The target is methyltransferase type 12 from Thermincola.

Target sequence: MQEKQSKYTGKIREMPQVANNIIKVAPLMAKMGCSRILDFGAGTFRNTRYLQRLGYSVIAVEKTPVIEKFARFKPGENQIISVISPAVIETWPGAFDAVVCTFVMNLLDDATNSRLVSIFQDILKRDGLVFVEVKEMRTARTSNGMTLTALDRLFLNRGFFRLADFRGRYSIGALYRRI

Starting minibinder sequence: MVWDIIEKVLEEHDKKDNPDDPKVLKETIKKLEDILKNYKMSDEDRQFVKNFIAVLKFKLLMAQ

The two are predicted to dock like this:
Amino acid sequence: MQEKQSKYTGKIREMPQVANNIIKVAPLMAKMGCSRILDFGAGTFRNTRYLQRLGYSVIAVEKTPVIEKFARFKPGENQIISVISPAVIETWPGAFDAVVCTFVMNLLDDATNSRLVSIFQDILKRDGLVFVEVKEMRTARTSNGMTLTALDRLFLNRGFFRLADFRGRYSIGALYRRI
Amino acid sequence: MVWDIIEKVLEEHDKKDNPDDPKVLKETIKKLEDILKNYKMSDEDRQFVKNFIAVLKFKLLMAQ
């Protein structure tokens, strides 16, 4: 029995929003000589596939149920997705030129995010980059939103410097450099 | 307590029409330097404010 698909047909499940800031960051990563990228909390692997298409060497990190649900071949896809669990990357100091972490940190509590930033610091080379994008906190009622100040509070005292910030329609992005 | 004052300055800066405008950057740097001078705060908050000022000064340098 085949499940009926919704009226939304022919379209990849999520179009990149015009304000999907990974599109703006990818050229900056290339200019800065990045090649080995970690996509932390890859979700549907949209950013992984995008970056691989641009020629980056990408490792995706996700929880096992997410990997099992979304890490499938697509027709015509030429790239290989390498996916690992979060625990594995903690054993890889200095392994990556950049980390991409989109729509993850706004779902986690402060203690977990602080640990995550420490992991990013450990696994990045010196001068390595972290791109973070989160749902924007527009009002006190915004569920799971964050502010740029909240991101800076996580990163600026933990060995990172903010090189750039980006505004999406309903998101905030920031690019940090490991010192 | 002083964190509320710091956070207000940062949020006001972030909400400016053009936060990267040199005049706006200089105004925010001045406010944060005054807070460092006039308020007692934890080592963590002091280091944060110094680090944020460094980001603003970098933006100011790149704008000139």

All structures and outcomes described here are computed rather than measured, and real binding may differ.

## Trial 1: D14Y

The first replacement, D14Y, is in helix 1 of the binder, where D14 forms a salt bridge with target R167. Predicted affinity rises, and the variant becomes the parent sequence on which further replacements are made. Y14 gives up the salt bridge, but lies against target L148 and hydrogen bonds to target R162. Tyrosine probably suits this spot because its ring can cover a nonpolar side chain while its hydroxyl reaches a polar one.

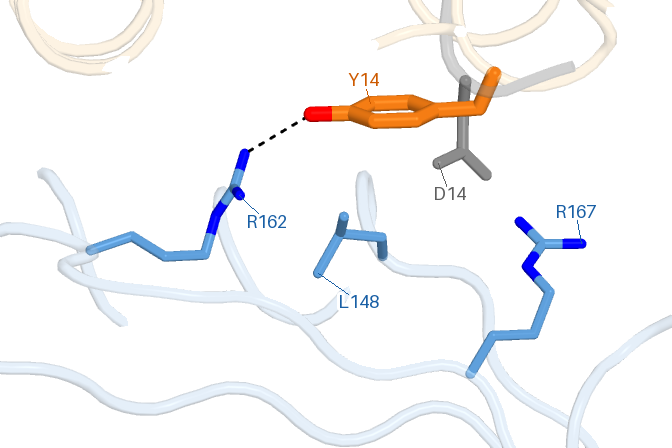
Close-up of D14Y with target L148, R162 and R167, showing the old side chain in gray, the new one in orange and target residues in blue. The close-ups each come from a single predicted structure, whose polar contacts are dashed; a bond that most other predictions lack is treated as absent in the text.

## Trial 2: F48K

F48, in binder helix 3, rests against target D152, R153 and L156, and its backbone hydrogen bonds to target N157. With F48K, predicted binding is much weaker, and the parent sequence is kept. The binder adopts a different pose, in which K48 has no consistent contact with the target. A flexible, charged side chain is probably a poor substitute for the broad nonpolar face of the ring.

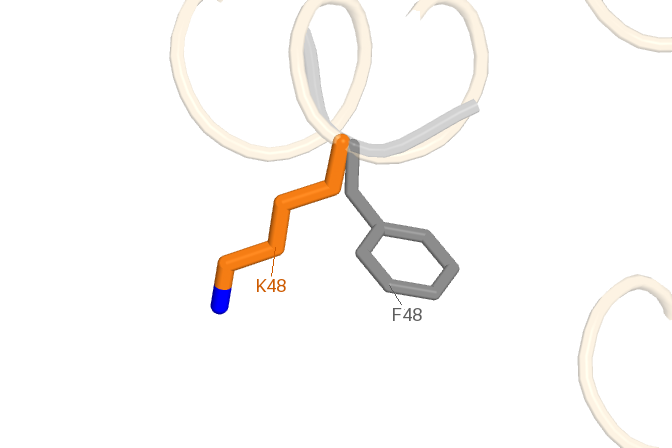
Close-up of F48K, with the parent binder overlaid on the variant and no target residues drawn.

## Trial 3: F48T

F48T puts a small, branched, polar residue in place of the same ring, which spans target D152, R153 and L156. The replacement is computed to be strongly unfavorable and is dropped. The binder cannot be placed reliably on the target, so no new contacts can be described. Threonine is likely too short to cover the surface that phenylalanine does.

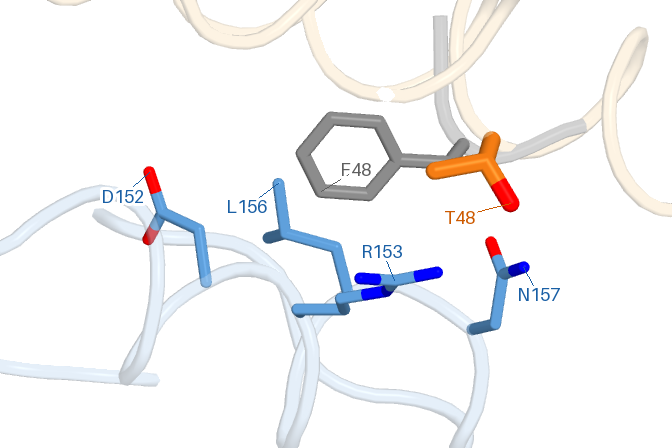
Close-up of F48T overlaid on the parent pose, with target D152, R153, L156 and N157.

## Trial 4: Y14F/E44D

Y14F/E44D alters both contacting helices of the binder. Y14 touches target L148 and hydrogen bonds to target R162, while E44 in helix 3 hydrogen bonds to target N157 through its backbone. Predicted affinity falls sharply, and neither replacement is kept. The variant's position on the target is uncertain. Phenylalanine lacks the hydroxyl that can bond to R162, and aspartate is less favorable in a helix than glutamate, so either change could be responsible.

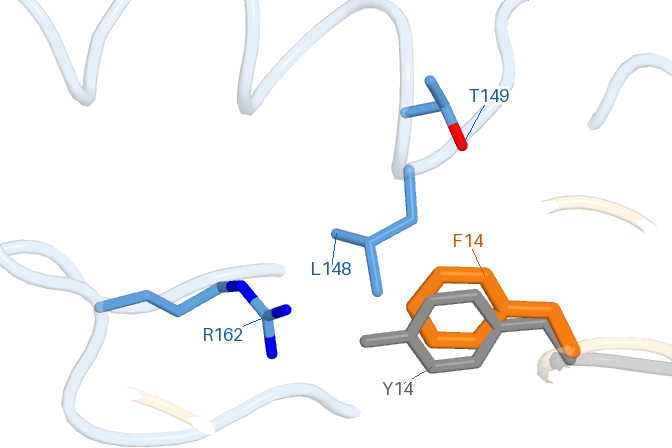
Close-up of Y14F overlaid on the parent pose, with target L148, T149 and R162.

## Trial 5: E11D/Y14F

E11D/Y14F shortens binder E11, which hydrogen bonds to target T149, and removes the hydroxyl from Y14, the neighbor of target L148 and R162. The pair is computed to be highly unfavorable, leaving the parent sequence unchanged. No dependable binding mode emerges. Y14F is common to this trial and the previous one, which suggests that the hydroxyl matters, but neither trial tests it alone. The shorter D11 may also be unable to reach T149.

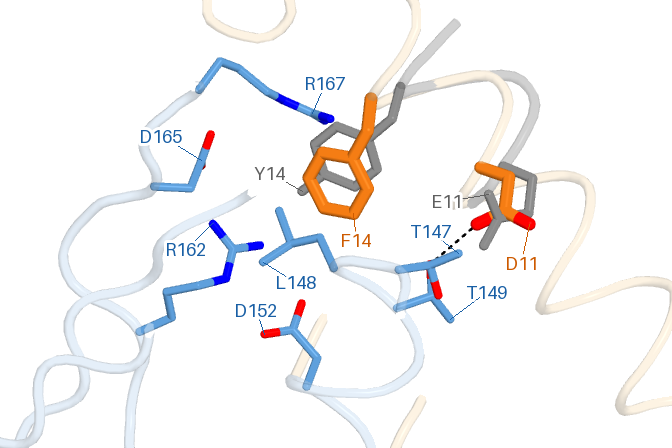
Close-up of E11D/Y14F with target residues including L148, T149 and R162.

## Trial 6: V55Y

Binder V55, in helix 3, sits against F161 and R162 on a strand of the target. V55Y makes predicted binding far weaker and is not carried forward. The modelled complex is too uncertain to show what Y55 touches. One plausible reason is that the site suits a compact nonpolar group and cannot take a large ring with a polar tip.

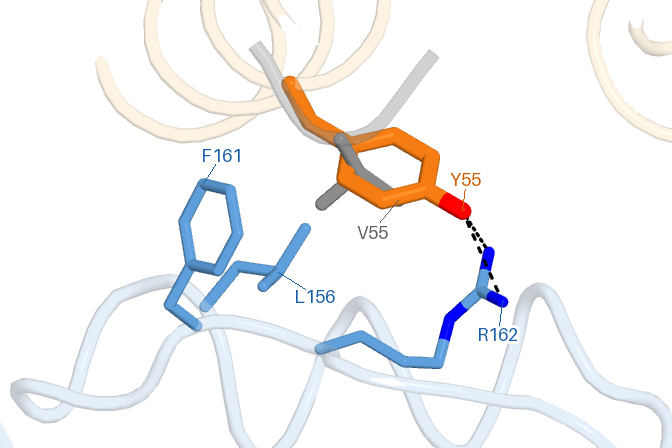
Close-up of V55Y with target L156, F161 and R162.

## Trial 7: N51V

N51V replaces an amide in binder helix 3 that lies against target L156 and hydrogen bonds both to the backbone of that residue and to target N157. Predicted affinity falls steeply, so N51 stays. The variant has no well-defined placement on the target. Valine can offer nonpolar contact but no side-chain hydrogen bonds, which probably leaves the polar groups at the end of this target helix without a partner.

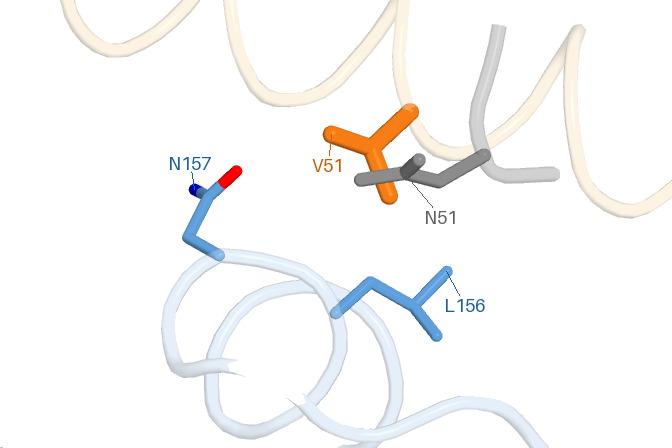
Close-up of N51V with target L156 and N157.

## Trial 8: F52Y/F58Y

F52Y/F58Y adds a hydroxyl to each of two rings in binder helix 3. F52 contacts target D152 and L156, and F58 contacts target F161. Predicted binding is much stronger, and this variant becomes the parent sequence. Both tyrosines preserve the earlier contacts, and Y52 adds a hydrogen bond to target R162. That bond may contribute, but the replacements are made together and the gain cannot be assigned to either one.

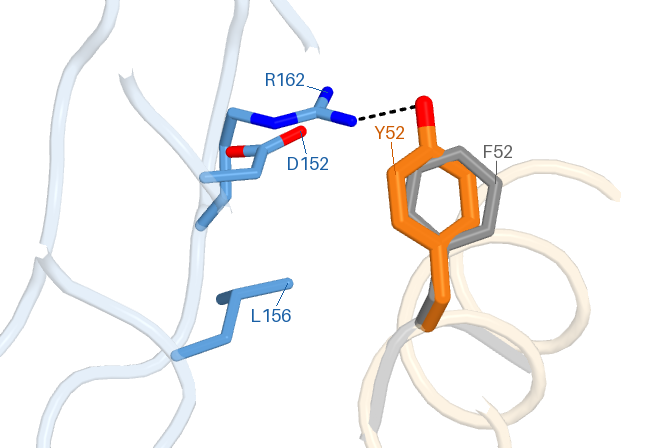
Close-up of F52Y with target D152, L156 and R162.

## Trial 9: V55Q/Y58F

In V55Q/Y58F, glutamine replaces the binder valine that meets target F161 and R162, and the tyrosine beside target F161 reverts to phenylalanine. The combination is computed to be very unfavorable and is discarded.

Both new residues keep the old contacts, Q55 adds a hydrogen bond to the backbone of target R162, and binder D45 gains a salt bridge with target R153. However, binder N51 no longer rests on target L156, and binder K59 loses its salt bridge with target D165. The longer, polar glutamine may shift helix 3, although the missing hydroxyl at position 58 could also count.

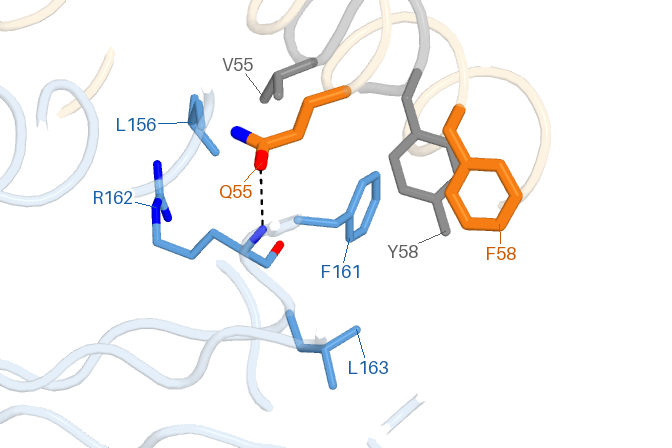
Close-up of V55Q/Y58F with target L156, F161, R162 and L163.

## Trial 10: V55T

V55T keeps the shape of the binder valine next to target F161 and R162 but exchanges a methyl group for a hydroxyl. Predicted affinity falls by a large margin, and valine is retained. T55 still touches R162 but loses F161. Because the two side chains are similar in size, the result suggests that this position needs nonpolar character as well as a good fit.

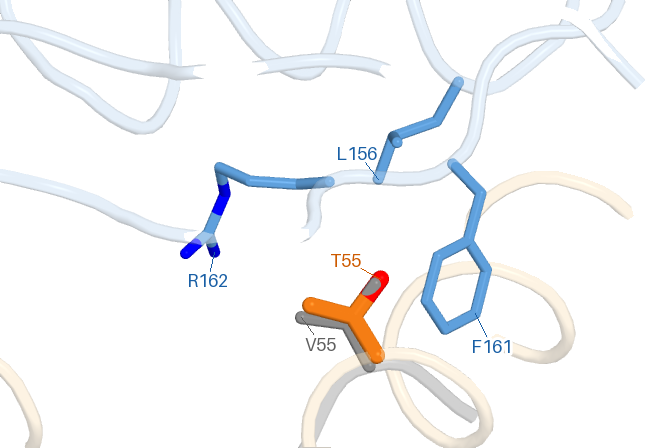
Close-up of V55T with target L156, F161 and R162.

## Trial 11: N51T/Y52F

N51T/Y52F changes adjacent binder residues. N51 hydrogen bonds to target N157 and the L156 backbone, while Y52 contacts target D152 and L156 and hydrogen bonds to target R162. Predicted binding is far weaker, so the parent sequence stands. The binder's placement is unresolved. Threonine probably cannot reproduce the bonds of the longer amide, in keeping with the N51V result, but the effect of Y52F cannot be separated from it.

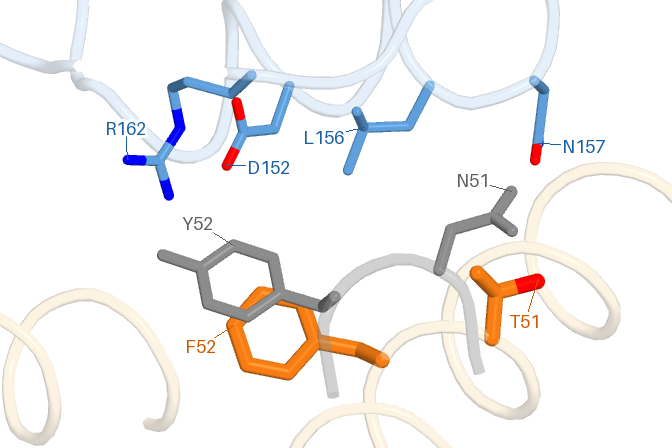
Close-up of N51T/Y52F with target D152, L156, N157 and R162.

## Trial 12: F48S

F48S substitutes a very small polar side chain for the binder ring that covers target D152, R153 and L156. A large fall in predicted affinity follows, and the replacement is set aside. The prediction yields no trustworthy arrangement of the two proteins. As with threonine, the likely cause is the loss of a broad nonpolar surface against the target helix.

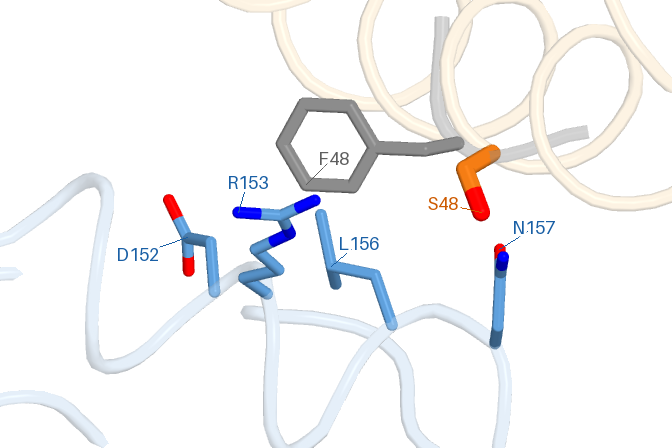
Close-up of F48S overlaid on the parent pose, with target D152, R153, L156 and N157.

## Trial 13: E7M

Binder E7, in helix 1, makes only marginal contact with target T149. E7M is computed to be strongly unfavorable and is not kept. The variant cannot be positioned with any certainty. The replacement removes a negative charge, but the slight contact made by E7 does not explain an effect of this size.

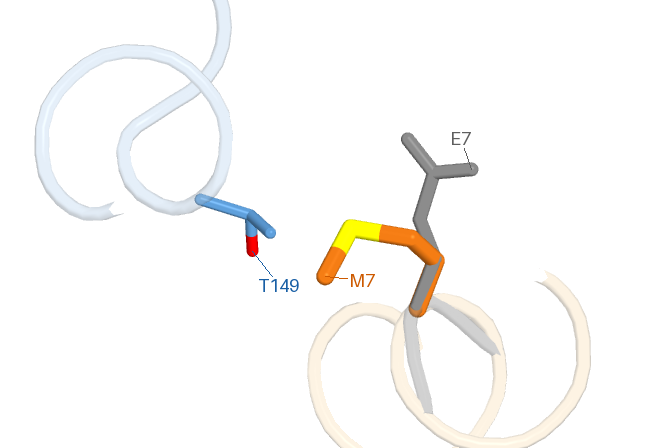
Close-up of E7M overlaid on the parent pose, with target T149.

## Trial 14: V55H

V55H introduces a polar ring where binder V55 meets target F161 and R162. Predicted binding is considerably weaker, and the parent sequence is unchanged. H55 touches R162 but not F161. As with V55Q/Y58F, binder D45 gains a salt bridge with target R153, while binder N51 no longer lies against target L156 and the bridge from binder K59 to target D165 is lost. This shared pattern suggests that a larger, more polar residue at position 55 disturbs how helix 3 sits.

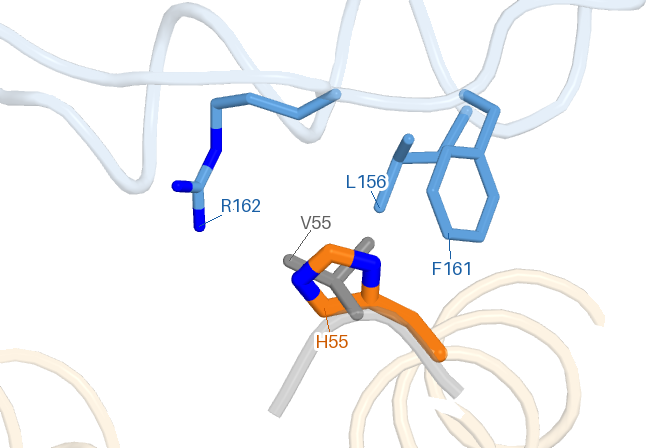
Close-up of V55H with target L156, F161 and R162.

## Trial 15: L10H

L10H is in binder helix 1, where L10 only grazes target T149 in the parent sequence. Predicted affinity falls markedly, so leucine stays. The model gives no reliable position for the binder. So light a contact does not account for the loss; leucine may also support the binder's own fold in a way that the more polar histidine cannot.

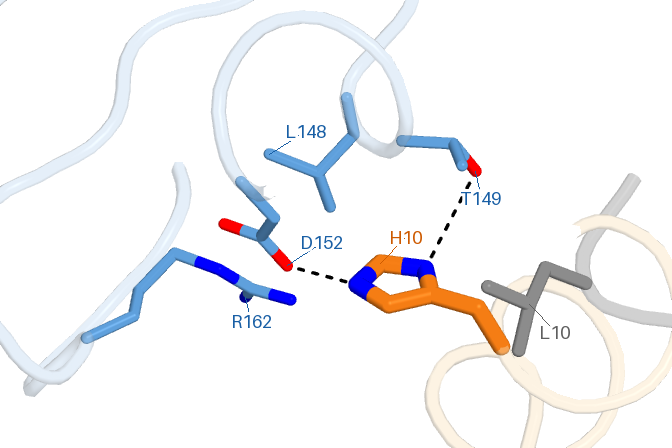
Close-up of L10H with target L148, T149, D152 and R162.

## Trial 16: E7H/Q47S

E7H/Q47S replaces binder E7, which lightly brushes target T149, and Q47 in helix 3, which lies against target N157. The pair is computed to be unfavorable and is dropped. H7 remains in slight contact with T149, and S47 forms a hydrogen bond to N157. That bond may not make up for the lost surface of glutamine or the lost charge at position 7, but the trial does not separate these possibilities.

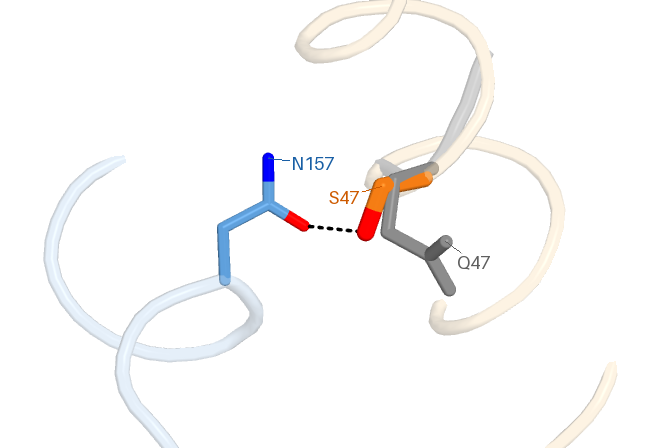
Close-up of Q47S with target N157.

## Trial 17: Y52M

Y52M puts a flexible, nonpolar side chain in place of the binder tyrosine that contacts target D152 and L156 and hydrogen bonds to target R162. Predicted affinity rises, and the variant becomes the parent sequence. M52 touches those residues only lightly and loses the hydrogen bond, while binder V55 gains contact with target L156. The slimmer methionine may let helix 3 settle more closely against the target. The bond from position 52 to R162 therefore appears dispensable.

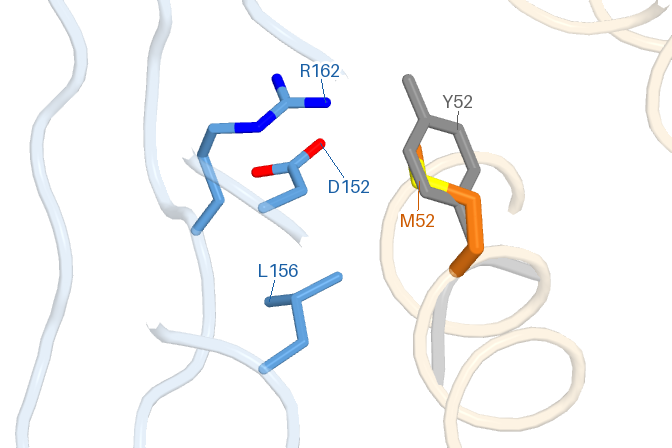
Close-up of Y52M with target D152, L156 and R162.

## Trial 18: F48Q

F48Q places a neutral amide at the binder position that faces target D152, R153 and L156. Predicted binding is much weaker, and F48 is retained. No binding mode can be assigned with confidence. Lysine, threonine, serine and glutamine differ in length and charge yet are all computed to be unfavorable here, which points to a need for a large nonpolar side chain.

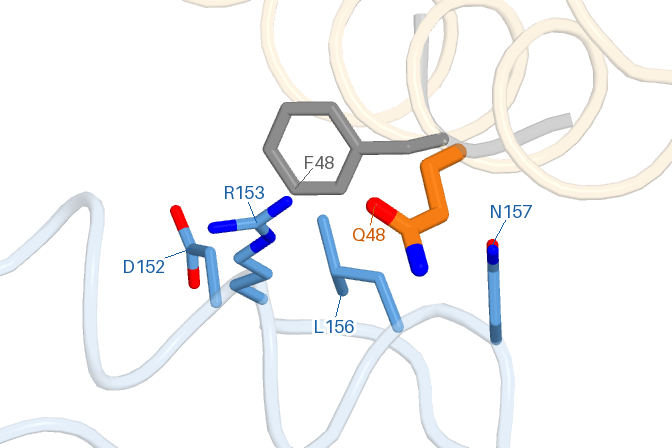
Close-up of F48Q overlaid on the parent pose, with target D152, R153, L156 and N157.

## Final design

The best design is the variant from trial 17, which carries D14Y/F52M/F58Y relative to the start. Its predicted binding is much stronger than that of the starting sequence, and its interface is modelled with confidence.

Final sequence: MVWDIIEKVLEEHYKKDNPDDPKVLKETIKKLEDILKNYKMSDEDRQFVKNMIAVLKYKLLMAQ

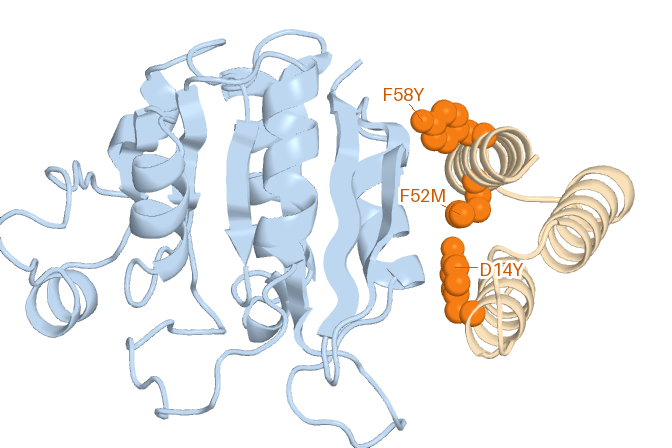
The whole final complex, with the target in pale blue, the binder in pale orange and side chains that differ from the start as orange spheres.

## What the predictions favor

Binder helix 3 carries most of the interface. The predictions favor a large nonpolar ring at position 48 against target D152, R153 and L156, an asparagine at 51 to hydrogen bond with target N157 and the L156 backbone, and a compact nonpolar valine at 55 against target L156, F161 and R162. Methionine is preferred to tyrosine at 52. Y58 contacts target F161 and L163, although its benefit is never isolated, and K59 pairs with target D165.

In helix 1, the predictions favor tyrosine over aspartate at 14, where it reaches target L148 and R162. W3 lies against target T149 and R153 but is untested. E7 and L10 are best retained despite their modest contacts.

The changes to avoid are polar or charged residues at 48, larger or more polar residues at 55, and loss of the amide at 51. An added hydrogen bond or salt bridge does not by itself signal stronger predicted binding, particularly when existing contacts along helix 3 are lost.